The surface this nanobody covers on its target, a NIPSNAP domain-containing protein, spans several helices and β-strands and mixes aromatic, aliphatic and charged side chains.

Target sequence: MFYRRKHYIIKSSFIETFNDHFNNTNLPNQLKHGSRLVGRWMRDQKDGTTEVFAIWEYDHYEDYIAIETQIKNDRAHVARIKDWYELHGGRDHVLSEYILEVKNEALEDTVSK

Starting nanobody: EVQLVESGGRLVRTGGSLRLSCAASGFTSSPFWMGWFRQAPGKEREVVAAINIESGRTTHASFVKGRFTISRDNAKNTVYLQMNSLKPEDTAVYYCAAEPAVGSRDPDDEYYWGQGTQVTVSS

A model of the two together, with the target as the first chain:
């Protein structure tokens, strides 16, 4: 098993828009290409920002790389992402004003099997 | 500014060997992974090999069948692709790619790409 955590700090005023993008665009595309979501959660940090993170699982590390390659080659998905950024003021605007931090981290499973 | 600079592509004969290098700079921390992709004329870009920088896990595409080996030098933020037993079908532009671990604000996991290095394998 290979696990990764995707972690974000989002301006709280953008959180509904950010979560809608995930649910309507990113999640369906990830599932279509074979990713499995363990869960996705958020927590208000009480400072005008919201923490969001998701845990993804894969049978092997090679599956993660293959799936990510398929996603990047999915022209319709890439176009939907581009359109979403344009709708919200452009990529540079979104990444400077709303999506404040992004991390992708490998995880180790600690539960006995 | 994040930059990936490939080197080492050249013309070689069938059965020959090459070593490609990719130097990474401008990352706030080590990338999540680095890897090699290739694109032949009229084909889509396909993964050749990748290494997760934190864990050291590697993957290689089945079409290289142990002929290619990815490796790293974390002290220099450099990955290598050792290419042995080269075949004409390995002819392509080879691209280095990386996914940032930290400091990326892209929710869609955008990769950084090098400009590519041409590998040509003659009969």
């Amino acid at each position: 098993m290979f696990y990764r955590r995707k972690h974000y700090i989002i301006k709280s005023s953008f959180i509904e828009t950010f979560n809608d993008h995930f649910n309507n665009t990113n999640l369906p595309n990830q599932l279509k290409h074979g990713s499995r979501l363990v869960g996705r959660w958020m927590r208000d940090q009480k400072d005008g920002t919201t923490e969001v993170f998701a845990i993804w699982e894969y049978d092997h590390y090679e599956d993660y790389i293959a799936i990510e390659t398929q996603i990047k080659n999915d022209r319709a998905h890439v176009a939907r992402i581009k359109d979403w950024y344009e709708l919200h003021g452009g990529r540079d605007h979104v990444l400077s004003e709303y999506i404040l931090e992004v991390k992708n981290e490998a995880l180790e499973d600690t539960v006995s099997k | 500014e994040v930059q990936l600079v490939e080197s080492g592509g050249r013309l070689v004969r069938t059965g020959g060997s090459l070593r490609l290098s990719c130097a990474a700079s401008g990352f706030t921390s080590s990338p999540f992974w680095m890897g090699w992709f290739r694109q032949a004329p009229g084909k889509e870009r396909e993964v050749v090999a990748a290494i997760n920088i934190e864990s050291g896990r590697t993957t290689h595409a089945s079409f290289v069948k142990g002929r290619f080996t990815i490796s790293r030098d974390n002290a220099k933020n450099t990955v290598y692709l050792q290419m042995n037993s080269l075949k004409p079908e390995d002819t392509a532009v080879y691209y280095c790619a990386a996914e940032p671990a930290v400091g990326s604000r892209d929710p869609d996991d955008e990769y950084y790409w090098g400009q590519g290095t041409q590998v040509t394998v003659s009969s």

All structures and binding outcomes here come from a model, and none has been measured. Residues are numbered sequentially along each chain, not by an antibody scheme. Each design is made from, and compared with, the best so far, called the reference. The first reference is the starting nanobody, which has no reliable pose on the target.

Problem: What does D109K/Y111H do in CDR3, where neither original residue has contacts that can be assigned?

Solution: The predicted effect is negative, and the reference stays. The pose remains uncertain, so contacts cannot explain the result.

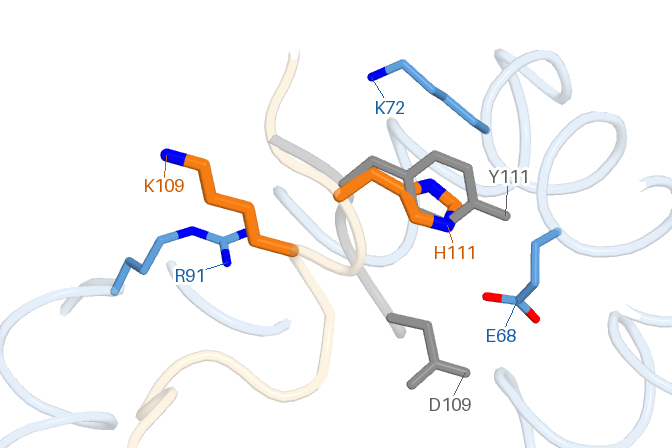
D109K/Y111H near target E68, K72 and R91, with the old binder laid onto the new pose, old side chains gray, new ones orange and target residues blue. Dashes in these pictures mark polar contacts in a single prediction; the text goes by what most predictions agree on, which may be fewer bonds.

Problem: F32L replaces a CDR1 aromatic ring, its partners unknown, with a branched side chain. How does the design fare?

Solution: It is set aside, with a negative predicted effect. The ring may matter, but there is no dependable pose to show why.

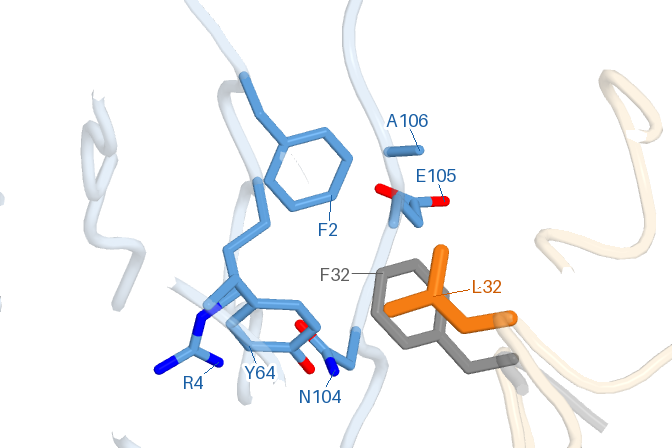
F32L with target F2, R4, Y64, N104, E105 and A106.

Problem: E110R reverses the charge of a CDR3 residue with no established partner. What follows?

Solution: The predicted effect is neutral, and the reference is kept. The binder's placement is still unresolved.

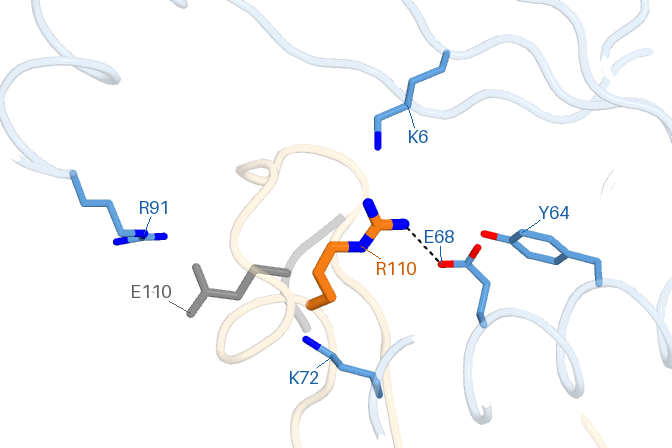
E110R with target K6, E68, K72 and R91.

Problem: What about P107V, which removes a CDR3 proline whose contacts are likewise undefined?

Solution: This too is neutral in the prediction and is not retained. Exchanging proline for valine does not settle the pose.

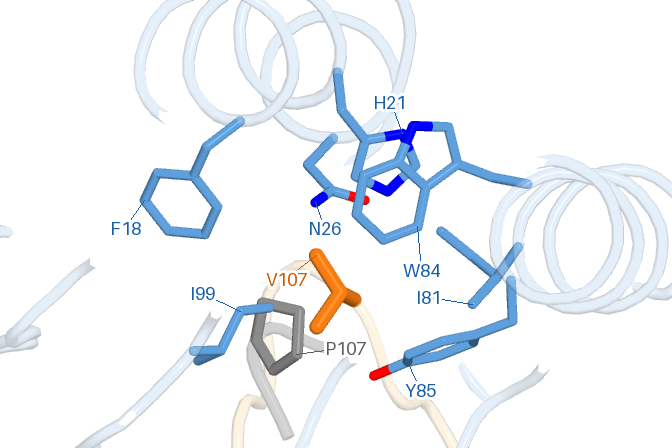
P107V with target F18, I81, Y85 and I99.

Problem: Binder D109 has no known contacts. What does D109K do alone?

Solution: Its predicted effect is neutral, leaving the reference unchanged and the pose uncertain. The earlier loss with D109K/Y111H therefore probably comes from Y111H or from the combination.

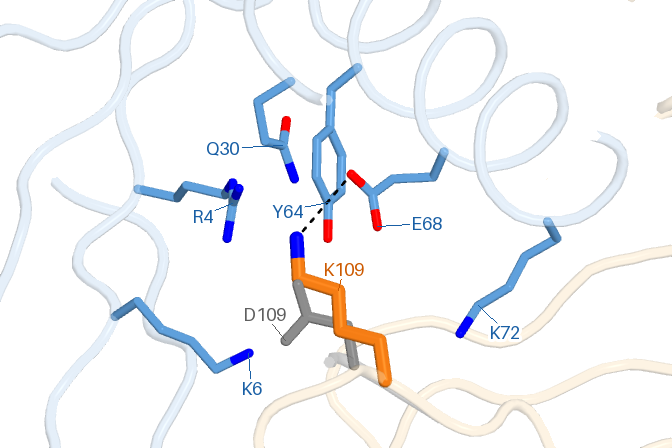
D109K with target R4, K6, E68 and K72.

Problem: N52L/P107D puts a leucine in CDR2 and an acid in CDR3, at positions with no defined partners. What happens?

Solution: The predicted effect is positive, and this design becomes the reference, now with a credible pose. Binder L52 rests against target Y61 and A106, and its backbone hydrogen-bonds to Y61. Binder D107 forms a salt bridge with target K6 and a backbone hydrogen bond to K72. Either substitution could be anchoring the binder, and their shares cannot be separated.

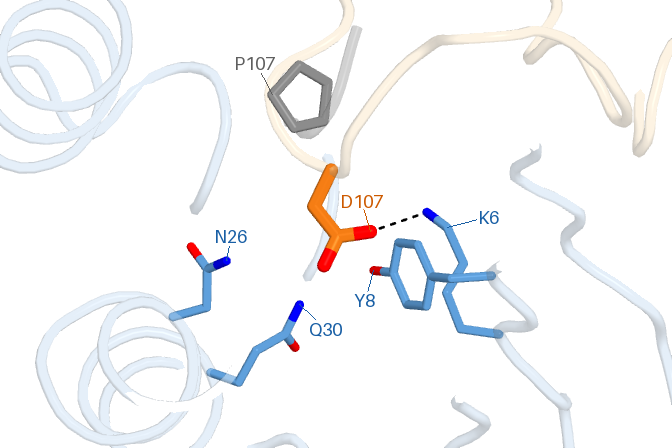
P107D with target K6, Y8, N26 and Q30, the old binder laid onto the new pose.

Problem: In CDR3, Y111 lies against target E68 and K72 and hydrogen-bonds to the backbone of I65. What does Y111W do?

Solution: Tryptophan has a positive predicted effect and is carried forward. It gives up the hydrogen bond but covers target T69 as well as E68 and K72, suggesting that a broad ring suits this helix face. Elsewhere, binder L52 reaches target F2, and binder D109 switches its salt bridge from target R91 to K6.

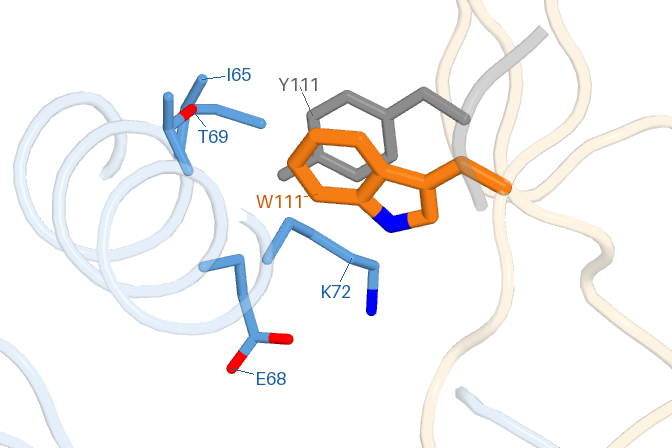
Y111W with target I65, E68, T69 and K72.

Problem: R105 in CDR3 sits close to another positive charge, target R91. How does R105L compare?

Solution: The predicted effect is positive, giving a new reference. L105 nestles among target Y8, F18, Y85, L95 and I99, while binder D107 gains contact with target I71 and a hydrogen bond to H77. Leucine probably both relieves repulsion and buries itself in a hydrophobic pocket.

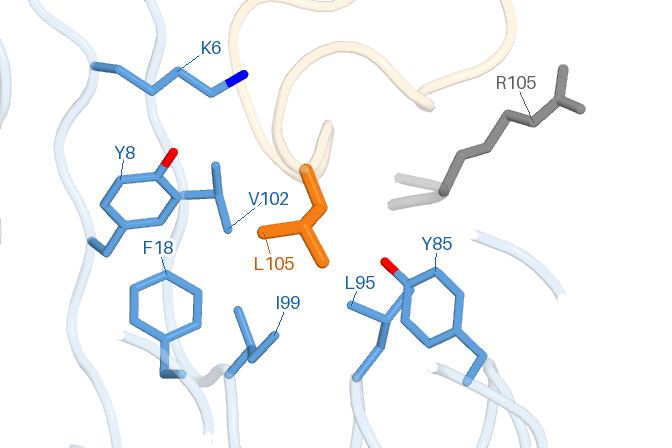
R105L with target Y8, F18, Y85, L95 and I99, the old binder laid onto the new pose.

Problem: A50 in CDR2 leans on target Y61, and S104 in CDR3 only grazes target K6 and V102. What comes of A50G/S104D?

Solution: The pair is negative in the prediction and is dropped. G50 hardly reaches Y61, D104 adds only a glancing contact with target R91, and binder D107 loses target I71 and H77. The missing methyl group, a disturbed CDR3 or both may be responsible.

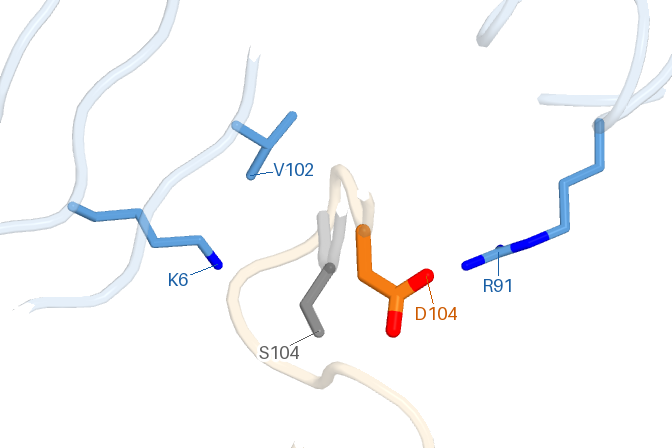
S104D with target K6, R91 and V102.

Problem: Binder L105 occupies the hydrophobic pocket, and D107 touches target I71 and H77. What if L105R/D107P restores both starting residues?

Solution: The reference stands, as the predicted effect is negative. R105 hydrogen-bonds to the backbone of target L95 and L100, while P107 takes over the contacts with target Y8, F18, Y85 and I99. This arrangement seems a poor exchange for leucine in the pocket and aspartate's hydrogen bond, though neither substitution is isolated here.

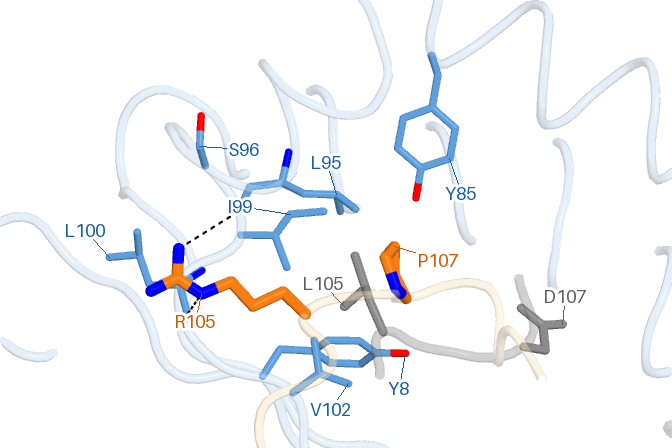
L105R/D107P with target Y8, Y85, L95, I99 and L100, the old binder laid onto the new pose.

Problem: Binder F32 lies across target Y64, N104, E105 and A106, while D106 in CDR3 hydrogen-bonds to target Y8 and touches N26. What does F32I/D106Y do?

Solution: Its predicted effect is strongly negative, and it is discarded. I32 keeps only target N104. Y106 meets target Y8, F18 and H21 but lacks the hydrogen bond, and binder L105 loses Y8. The new aromatic contacts apparently cannot repay these losses, and either substitution may contribute.

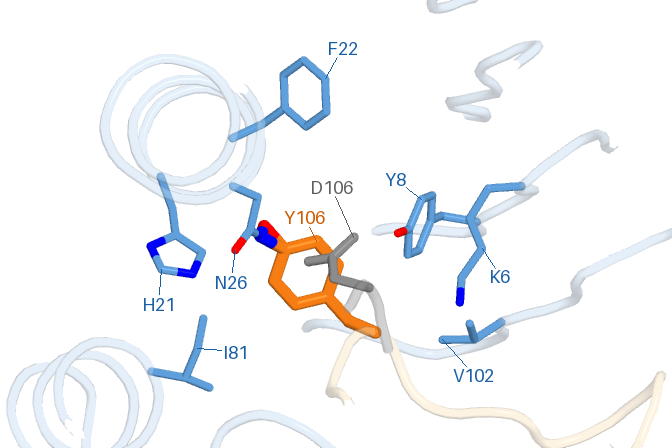
D106Y with target K6, Y8, H21 and N26.

Problem: E99 in CDR3 hydrogen-bonds to target Y64 and N104. What is the result of reversing its charge with E99R?

Solution: The predicted effect is negative, so glutamate stays. R99 gains a salt bridge with target E68 but loses both hydrogen bonds, and some CDR2 contacts go too. Those interactions seem to be worth more than the new charge pair.

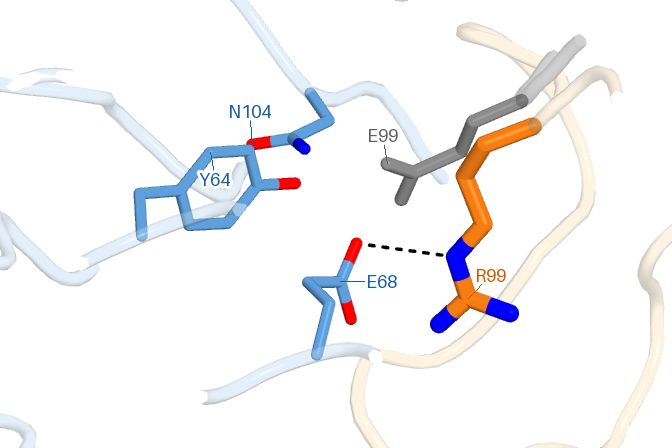
E99R with target Y64, E68 and N104.

Problem: R57 in CDR2 touches target F2 and hydrogen-bonds to the backbone of M1. In CDR3, A101 pairs backbone to backbone with target N104, and E110 has no lasting partner. How does R57L/A101S/E110D fare?

Solution: Together they have a positive predicted effect, and all three enter the reference. L57 settles against target Y61, S101 keeps the backbone pairing, and D110 forms a salt bridge with target K72. Binder D106 also gains a salt bridge with target K6, while binder L105 trades target Y8 and F18 for V102. The added charge pairs and aromatic contact plausibly help, but no single substitution can be credited.

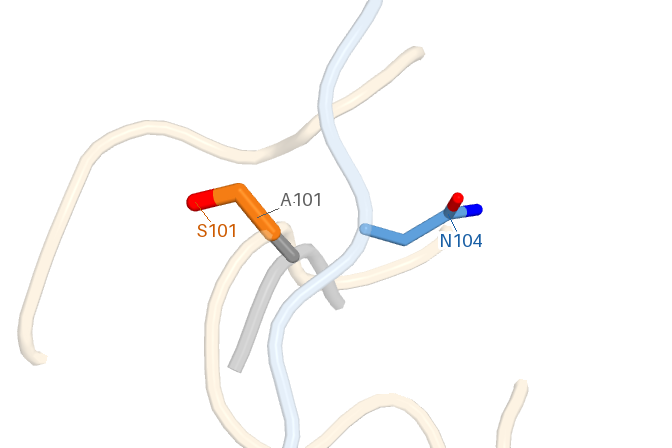
A101S with target N104.

Problem: Binder D107 now forms a salt bridge with target R91, touches Y85 and hydrogen-bonds through its backbone to K72. What does D107V change?

Solution: Valine's predicted effect is negative, and aspartate is kept. V107 retains the backbone bond and meets target V78 and I81, but the salt bridge disappears, as do polar contacts from binder S104, D106 and D108. In this pose the acid probably supports a network that hydrophobic contact cannot replace.

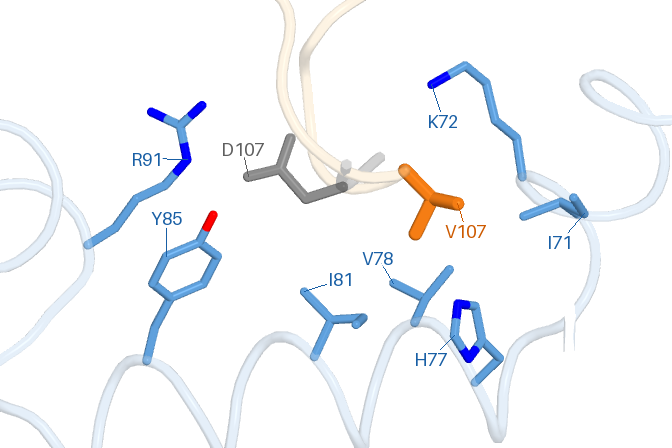
D107V with target K72, V78, I81, Y85 and R91.

Problem: With binder D107 paired to target R91, and binder W111 resting on target E68 and K72, what does D107R/W111I do?

Solution: The predicted effect is large and negative, and the reference holds. The pose shifts, R107 sits near the like-charged R91, and binder L105 loses target L95 and V102. I111 still touches E68 and K72, with a smaller side chain. Repulsion and the loss of the broad ring may both contribute.

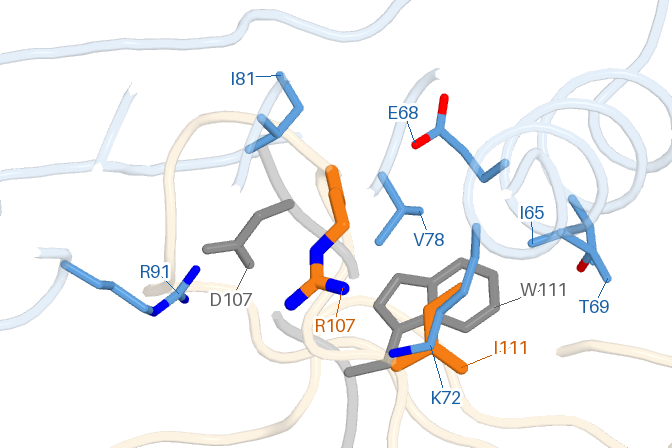
D107R/W111I with target E68, T69, K72 and R91.

Problem: Binder L52 contacts target F2 and Y61, and its backbone hydrogen-bonds to Y61. What happens when L52G removes the side chain?

Solution: The predicted effect is positive, and glycine joins the reference. The backbone bond survives, and binder F32 and L57 now reach target F2, although a few contacts elsewhere lapse. Leucine's side chain appears dispensable here, and removing it may let its neighbours close in.

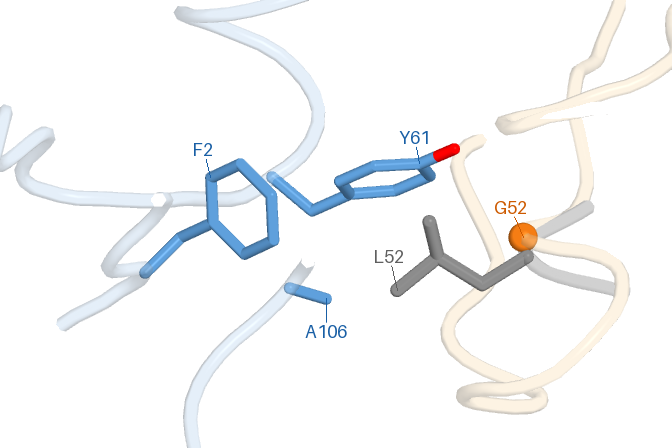
L52G with target F2, Y61 and A106.

Problem: Binder F32 now spans target F2, Y64, N104, E105 and A106. How does F32S compare?

Solution: Serine has a strongly negative predicted effect and is not adopted. A hydrogen bond to the backbone of target N104 replaces all the ring's packing. Together with the losses in the designs carrying leucine or isoleucine here, this suggests that the patch suits a large, flat side chain.

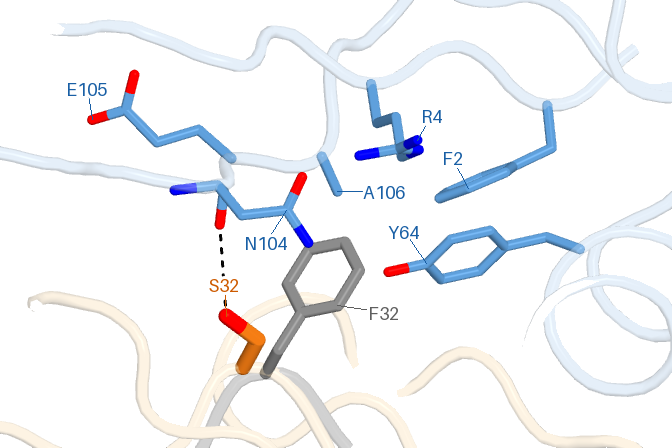
F32S with target F2, Y64, N104, E105 and A106.

The best design overall carries N52G/R57L/A101S/R105L/P107D/E110D/Y111W. Relative to the start, the predicted effect is strongly positive, and the interface is modelled with confidence.

Final nanobody: EVQLVESGGRLVRTGGSLRLSCAASGFTSSPFWMGWFRQAPGKEREVVAAIGIESGLTTHASFVKGRFTISRDNAKNTVYLQMNSLKPEDTAVYYCAAEPSVGSLDDDDDWYWGQGTQVTVSS

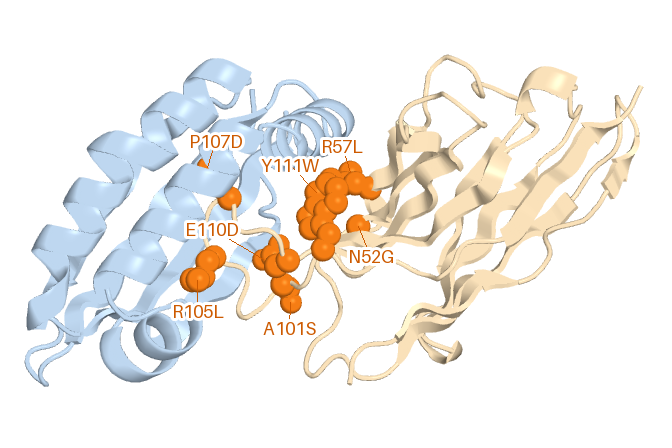
The whole final complex, with the target pale blue, the binder pale orange and side chains that differ from the start as orange spheres.

The predictions favor a binder with three hydrophobic anchors: phenylalanine at 32 against target F2, Y64 and the N104 to A106 strand; leucine at 105 among target Y85, L95, I99 and V102; and tryptophan at 111 on the helix bearing target E68, T69 and K72. In CDR2 they favor glycine over leucine at 52, where the backbone supplies the hydrogen bond and nearby binder L57 covers target F2 and Y61.

Around these anchors, the predictions favor an acidic CDR3. Single substitutions support binder E99, which hydrogen-bonds to target Y64, and binder D107, which in the final model hydrogen-bonds to target Q30 and H77. Binder D106, D108 and D110 pair with target K6, R91 and K72 respectively, and binder S101 and G103 pair with the backbone of target N104 and V102, though none of these contributions is isolated.

The changes to avoid are shrinking the ring at binder position 32, placing arginine at 105 or 107 near target R91, and trading established polar contacts for a new salt bridge or extra hydrophobic contact, as in E99R and D107V.